Redesigning a minibinder against Tdi1

Our target is the T6SS immunity protein Tdi1 C-terminal domain-containing protein from Brucella cytisi, possibly just one domain of it.

The target sequence is MVRCWEKYGIGTVLEGFFQFVDPIKYSDVCETIFTGDSEFKPERSHIVGLSAFGNLLVWNEDYNIISIDLVSLRTFGPTLTKGEEGPEKNLALIGGLAVVDRPSFDEHDSDGKALFKPAVQSLGRLKLDQIYGFVPILALGGNRSVDHLKIVSAPEHLLILAQIGPVSLLDRTTPYGHKARDIGGYPR

We start from this 66-residue binder: SPYFSEDQIMMFLMLLMYIGLYGLISLDELEEYLDAIEDYAEEYGIDNEDIRELIEEIREMVEERR

Computed backbone of the complex, before any changes:
Amino acid sequence: MVRCWEKYGIGTVLEGFFQFVDPIKYSDVCETIFTGDSEFKPERSHIVGLSAFGNLLVWNEDYNIISIDLVSLRTFGPTLTKGEEGPEKNLALIGGLAVVDRPSFDEHDSDGKALFKPAVQSLGRLKLDQIYGFVPILALGGNRSVDHLKIVSAPEHLLILAQIGPVSLLDRTTPYGHKARDIGGYPR
Amino acid sequence: SPYFSEDQIMMFLMLLMYIGLYGLISLDELEEYLDAIEDYAEEYGIDNEDIRELIEEIREMVEERR
């Protein structure tokens, strides 16, 4: 235990591209996203990791890994459907975390250029419970550029983003991710 | 060839330890993941001391809680 934690650490990994967090600090974010949802119970959903820009890695006790992009308010839902079994379950579960080191986990500016490396160079490395947040937030007229990123408190900033909601659940079986529904107690 | 690097496997094991310590996964399900990772490592010839050590630590946590 100790040796592995010292090597990989609880907190930031991949030079701050990802971090493991204390889910208790993010329980209000989970409540804001999931309260009233027909499938995803807030009390069974736990934010256990964050991208550098606040993409959420959620462990749900019923559905396993759910990745949520709070910047765009979108998710493709869990990596497994309820009741899935066999060898594909094992690969899909491992694969659900494996995306955290891929370019698609990065954030991009308005020209499609990746923002993580410029953010580190401009603002420095993240500490535990910090993210690069757009200030002002995009919903209030902020711009997708490194010049508008700041190091912010993750629990506070993510709660603001979650309150803009709802998060759209997208259908991963379609080429462009057709919206299936809103997550939470929102009427359809 | 393997679908996952040793670093990706380590990150998944750290996730499992984390959710295990917080009681967010059943002990039976946790052991299923550990078995799957060991089977994967055997199939692809992955021989990594840190992976073996973390799997053993998680199994010890499971045994303590049963």

Every structure and binding outcome we discuss is a computed prediction, and none comes from an experiment.

Our first candidate changes L to K at position 24, in a binder loop. In terms of binding the target, this presumably makes it inferior to the baseline, our best design so far. The leucine rests against target H46 while its backbone hydrogen-bonds to target W59. With lysine, the binder cannot be placed reliably, which suggests that a flexible, charged side chain is a poor substitute for that nonpolar contact. We keep leucine.

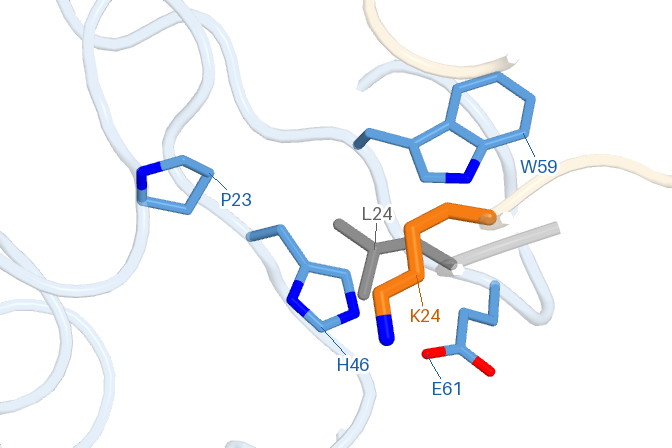
L to K at position 24 near target H46 and W59, with the old side chain gray, the new one orange and target residues blue. Throughout, dashed lines are the polar contacts of just the one model drawn; the text counts only contacts that most of the models share.

Next comes F to L at position 12, in the binder's first helix. With this replacement, predicted binding holds steady. Leucine reaches the same target residues as phenylalanine, L93, I94 and L97, so this greasy helical surface apparently does not require a ring. A tie leaves the baseline unchanged.

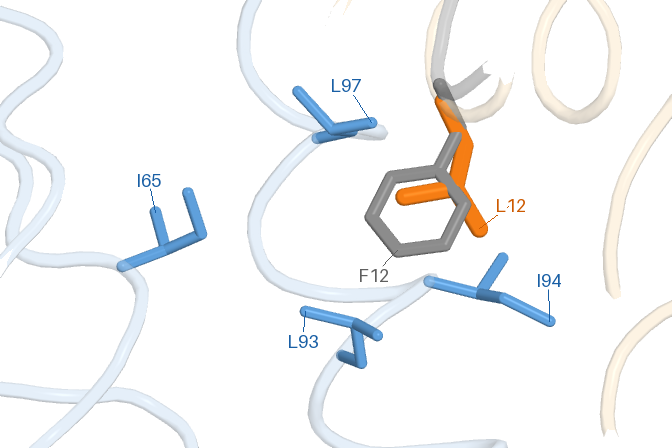
F to L at position 12, with target L93, I94 and L97.

Now take M to Y at position 17, in the first helix, with E to S at position 57, in the third. If we build these in, the target is expected to find the binder an unchanged partner. Tyrosine keeps methionine's contact with target W5 but loses M1, and the short serine gives up glutamate's hydrogen bond to the M1 backbone. The target's N-terminal tip seems to offer little, and we adopt neither replacement.

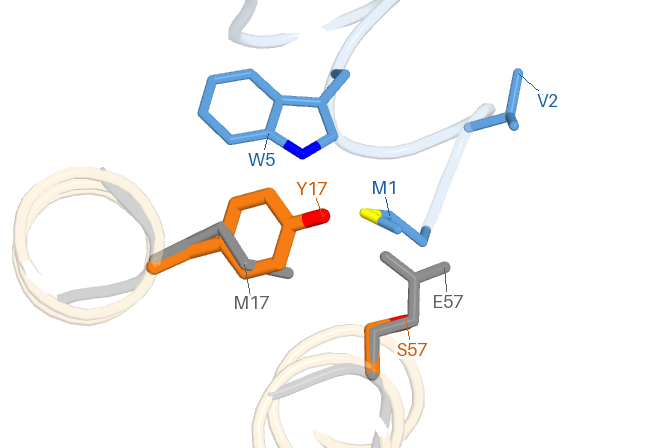
M to Y at position 17 and E to S at position 57, with target M1, V2 and W5.

The next candidate combines F to Y at position 4, in the opening loop, F to L at position 12, and D to K at position 50, in the third helix. Relative to the baseline, the modelled interaction is neither stronger nor weaker. Binder Y4 adds hydrogen bonds to the backbone of target L91 and G95, and L12 keeps its neighbors. Reversing the charge at position 50 removes the salt bridges to target R3 and K7. Gains and losses may cancel, or each may matter little. The baseline stays.

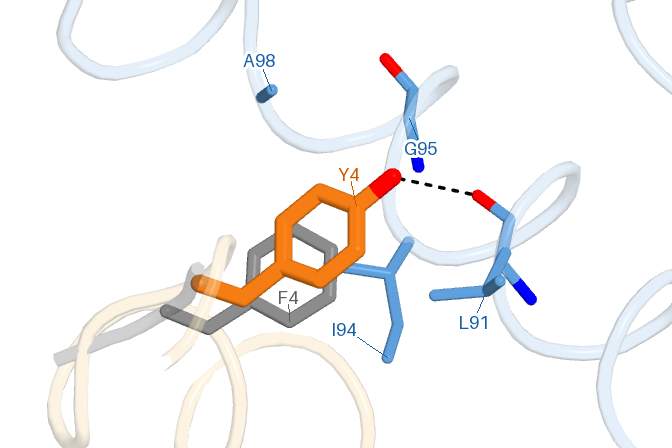
F to Y at position 4, with target L91, I94, G95 and A98.

Consider Y to F at position 18, in the first helix. As a binder of this target, the candidate is presumably on par with the baseline. Removing the hydroxyl costs a hydrogen bond to the backbone of target V21, but the ring stays against W5, I10 and V21, and exchanges F20 for P23 and V48. The ring's fit probably counts for more than that bond. Tyrosine remains.

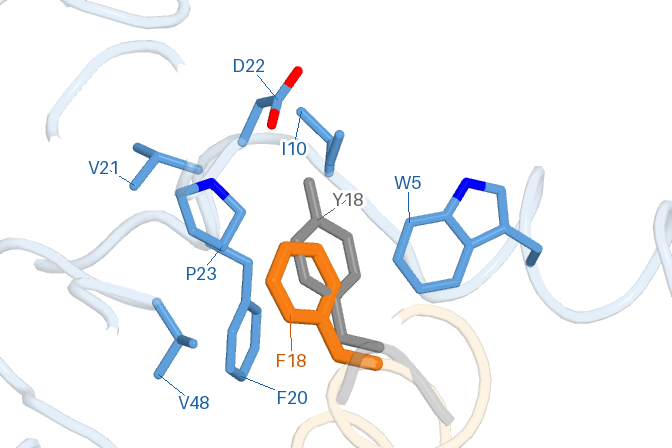
Y to F at position 18, with target I10, F20, V21, P23 and V48.

One step along the helix, we try I to M at position 19. With methionine, predicted binding weakens. Both side chains lie against target W59, so the contacts do not explain the loss. Perhaps the stiffer, branched isoleucine fits the tryptophan more snugly. We keep it.

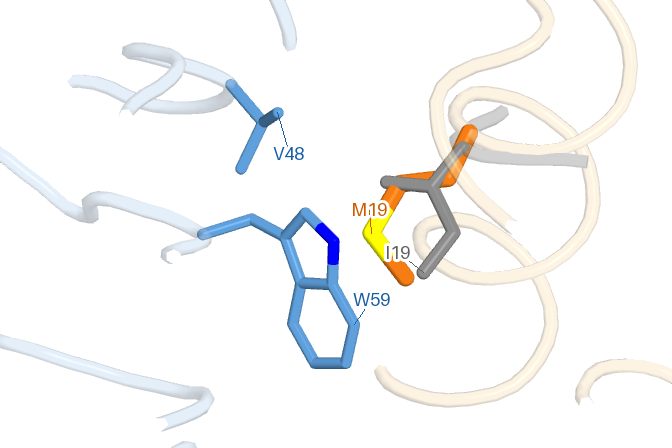
I to M at position 19, with target V48 and W59.

Back in the opening loop, we change F to I at position 4. The target should find this an unchanged partner, according to the prediction. Phenylalanine spreads across target L91, I94, G95 and A98, while isoleucine reaches only I94. Broad coverage here appears optional, and the baseline stands.

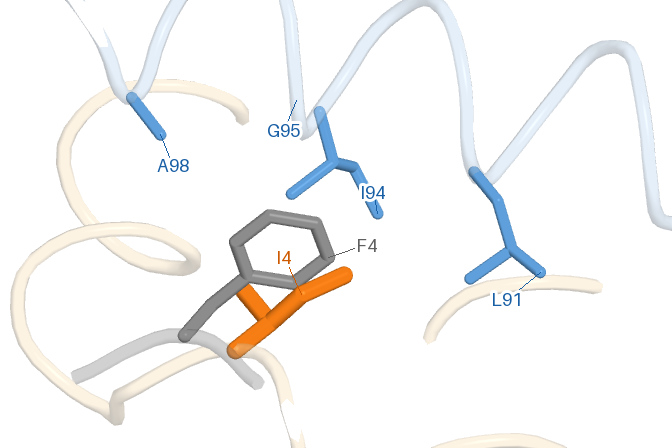
F to I at position 4, with target L91, I94, G95 and A98.

Now we combine L to D at position 24, Y to F at position 33 in the second helix, and E to D at position 57. These make the computed interaction far weaker than the baseline's. No dependable binding arrangement emerges, so we can only reason from the old contacts. Binder Y33 touches target W59 and L93 and hydrogen-bonds to N64, a bond phenylalanine's side chain cannot make. A charge also displaces leucine at position 24 again. We cannot apportion the blame, and we discard the set.

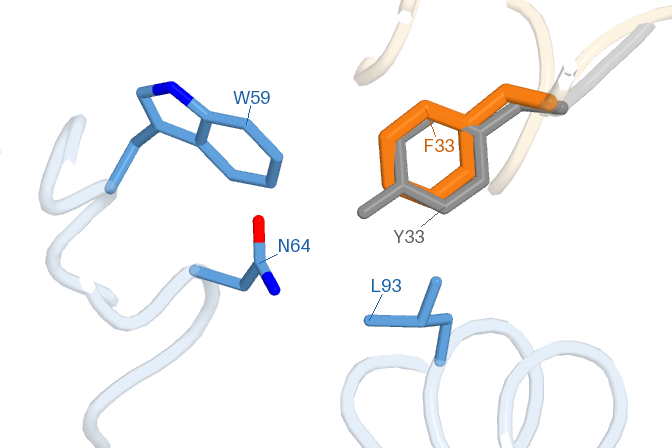
Y to F at position 33, laid onto the earlier design's pose, with target W59, N64 and L93.

The next pair is L to A at position 24 and I to L at position 37, in the second helix. For binding the target, this candidate is presumably far inferior to the baseline. Again its placement is uncertain. Binder I37 only grazes target I94, so suspicion falls on position 24, although the pair does not isolate it. Alanine is uncharged but small, hinting that the site beside target H46 needs nonpolar bulk. Both original residues stay.

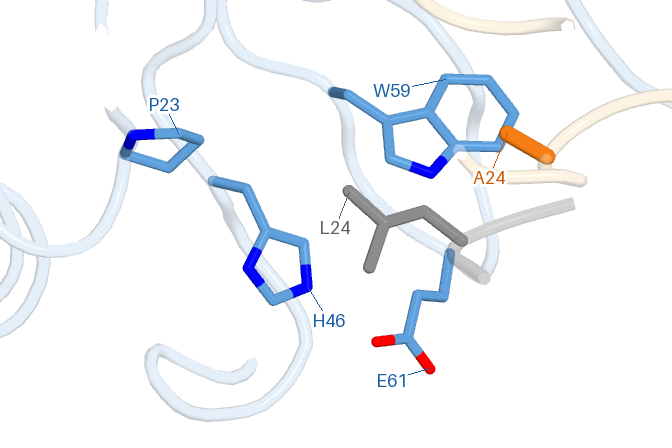
L to A at position 24, with target P23, H46, W59 and E61.

Within the first helix, we try L to T at position 15 and M to R at position 17. With these replacements, predicted binding improves. Binder L15 touches target F20, V48, I65 and L97, whereas the smaller threonine meets L57. Arginine gives up methionine's contacts with target M1 and W5 and finds no lasting partner. The whole binder shifts, bringing its F4 against target L97 and letting its Q8 hydrogen-bond to that residue's backbone. Less bulk may let the helix settle differently, but we cannot credit either replacement alone. This becomes our baseline.

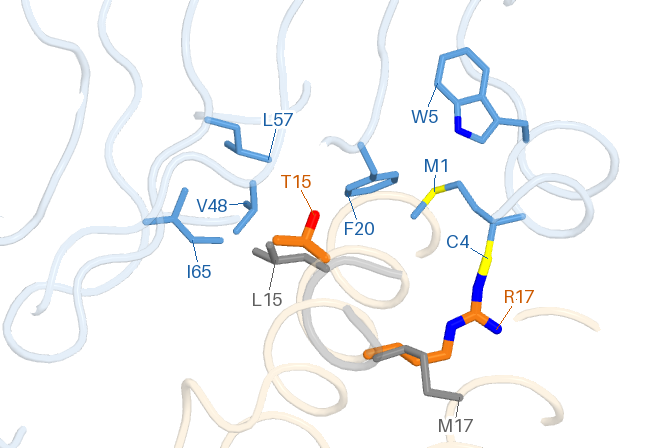
L to T at position 15 and M to R at position 17, with target M1, W5, F20, V48, L57 and I65.

On that design, we change F to Y at position 12 and, in the second helix, E to K at position 29 and Y to M at position 33. With all three built in, the target is predicted to find a tighter partner. Binder Y12 retains contact with target I65, G96 and L97, reaches V100, and hydrogen-bonds to the backbone of L93. Binder K29 lies against target W59, as glutamate did, and adds a hydrogen bond to N64. Binder M33 gives up tyrosine's bond to that asparagine but nestles against W59, N64 and L93. The replacements may complement one another, and we carry all three forward.

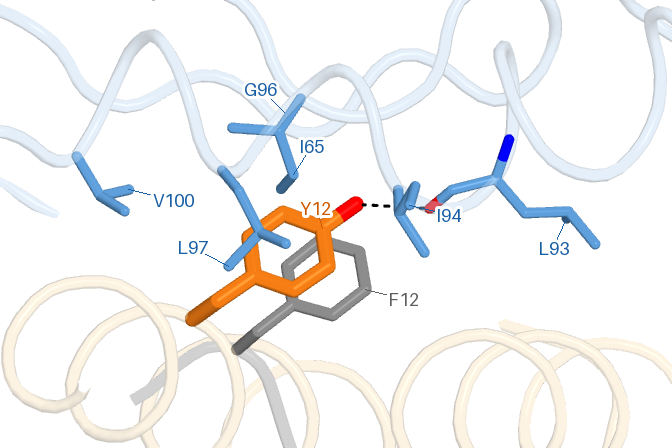
F to Y at position 12, with target I65, L93, G96, L97 and V100.

Next is Y to L at position 22, at the end of the first helix. Relative to the baseline, this makes the modelled interaction stronger. Tyrosine touches target D22 and P23, and leucine touches only P23. Nothing new in the contacts explains the gain, though a compact, nonpolar side chain may suit the proline better. Leucine joins the baseline.

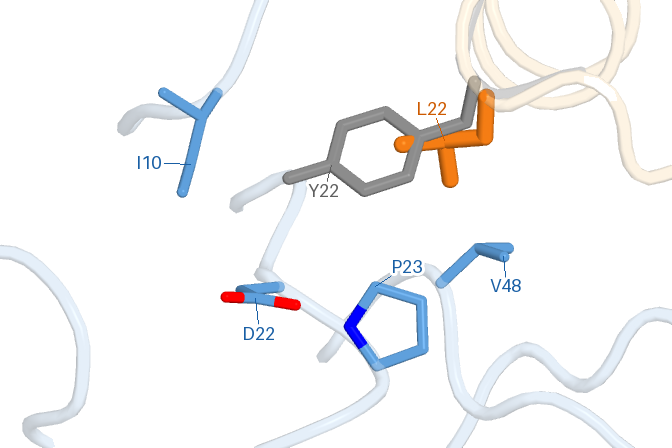
Y to L at position 22, with target D22 and P23.

We turn to M to I at position 10, in the first helix. For binding, this presumably leaves us level with the baseline. In the current pose neither side chain has a persistent contact with the target, which probably explains the indifference. Methionine stays.

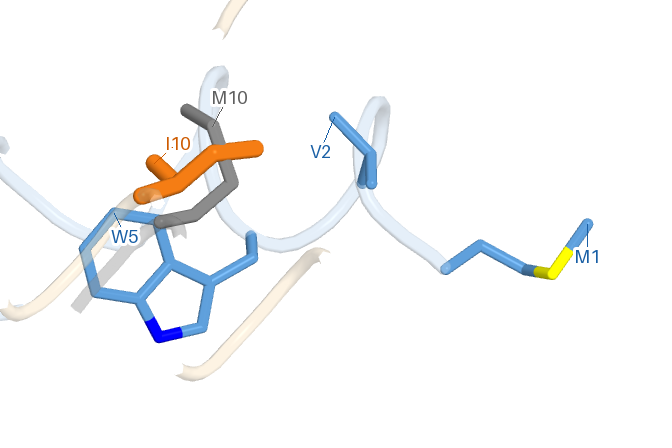
M to I at position 10, with target M1, V2 and W5.

In the same helix, we pair D to G at position 7 with M to L at position 14. Predicted binding holds steady. Glycine loses aspartate's salt bridge to target R102, and leucine keeps methionine's contact with target F20 but loses Y8. Neither lost contact looks essential, and the baseline is unchanged.

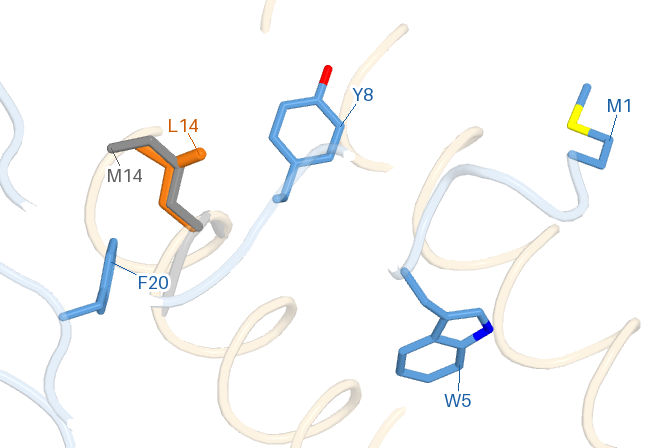
M to L at position 14, with target Y8 and F20.

Suppose instead we make D to E at position 7 and M to F at position 11, also in that helix. The target is expected to find an unchanged partner. Glutamate preserves the bridge to target R102. Phenylalanine keeps methionine's neighbors, target F18 and V100, and extends to F105. There seems to be room for a ring but no clear reward, so we take neither replacement.

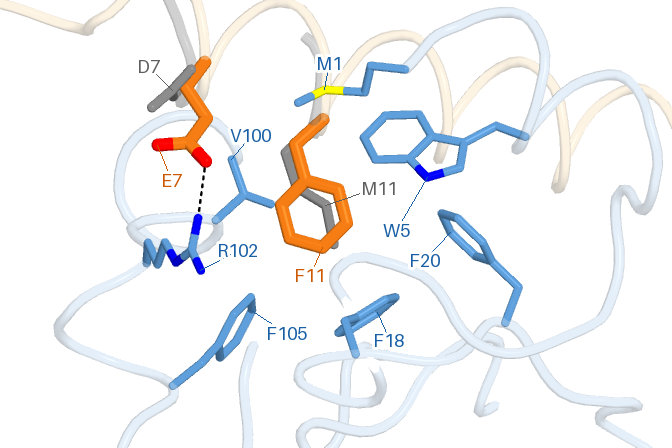
D to E at position 7 and M to F at position 11, with target F18, V100, R102 and F105.

Another candidate carries F to D at position 4, I to L at loop position 25, and K to E at position 29. Against the baseline, the computed interaction is far weaker. Aspartate abandons phenylalanine's contacts with target L97 and A98. Leucine still meets target W59, but glutamate loses lysine's hold on both W59 and N64. Binder Y12 also loses its hydrogen bond to target L93, and binder M33 slips off N64 and L93. The acidic residues are plausible culprits, though neither is tested alone here. We keep the baseline.

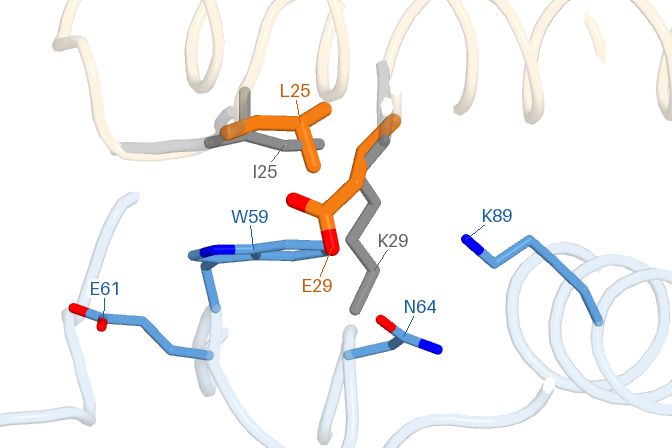
I to L at position 25 and K to E at position 29, with target W59, E61, N64 and K89.

Now we try M to I at position 14 with E to Q at position 32, in the second helix. In binding terms, the result is presumably on par with the baseline. Isoleucine holds target F20 and trades Y8 for W5. Neutral glutamine loses glutamate's salt bridge to target K89 and merely brushes L93. That bridge too appears dispensable, and we carry nothing forward.

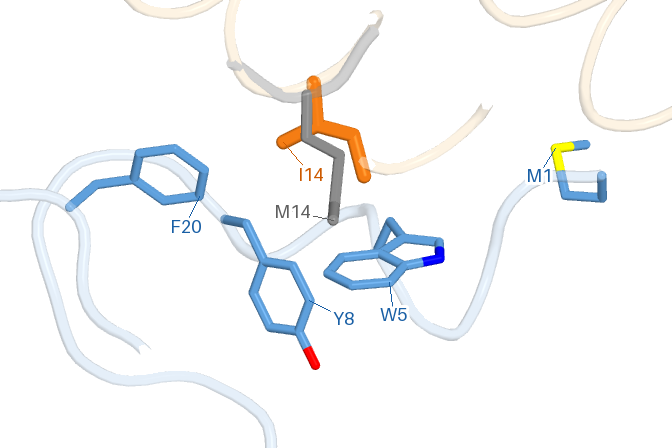
M to I at position 14, with target W5, Y8 and F20.

We then combine D to E at position 7 with D to G at position 50. With these, predicted binding stays where it is. The longer glutamate lies against target R102 and keeps the salt bridge. Position 50 no longer engages the target in this pose, with either aspartate or glycine, so a tie is unsurprising. The baseline holds.

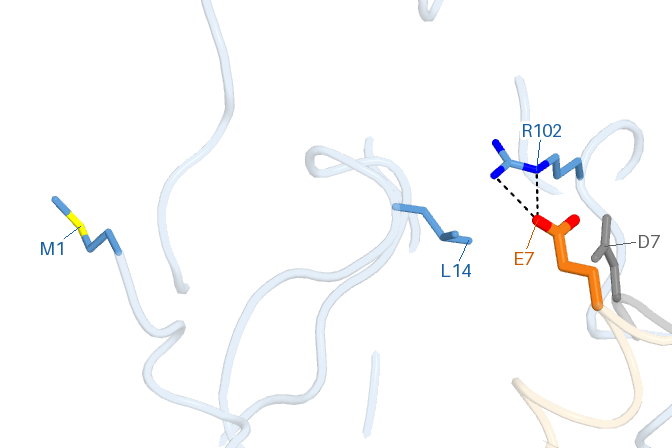
D to E at position 7, with target R102.

Our best design therefore carries T15, R17, Y12, K29, M33 and L22, and is predicted to bind far better than the start, with a confidently modelled interface. Its sequence is SPYFSEDQIMMYLMTLRYIGLLGLISLDKLEEMLDAIEDYAEEYGIDNEDIRELIEEIREMVEERR

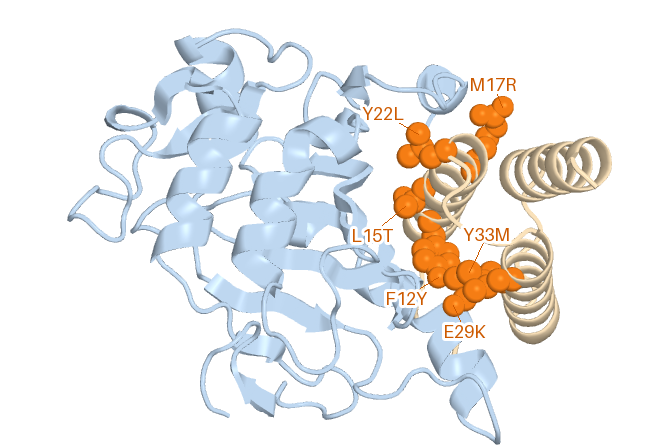
The final complex, with the target pale blue, the binder pale orange and side chains that differ from the start as orange spheres.

So what does this target want? The predictions favor a largely nonpolar face built from the binder's first two helices and the loop between them. Around target W59 and H46, they favor isoleucine at binder position 19 and leucine at 24, with a nonpolar residue at 25. Nearby, leucine at 22 suits target P23, and an aromatic ring at 18 covers target I10 and V21. Positions 4, 11 and 14 accept various hydrophobic side chains, facing target L97, F18 and F20 respectively.

Other preferences come as sets: a small threonine at binder position 15 with arginine at 17, and Y12, K29 and M33 together, supplying packing and hydrogen bonds to target L93 and N64. The salt bridges from binder positions 7 and 32 appear optional, and the third helix contributes no steady contact in the final pose. The predictions argue against charged or tiny residues at 24, against methionine at 19 and, less certainly, against acidic residues at 4 and 29.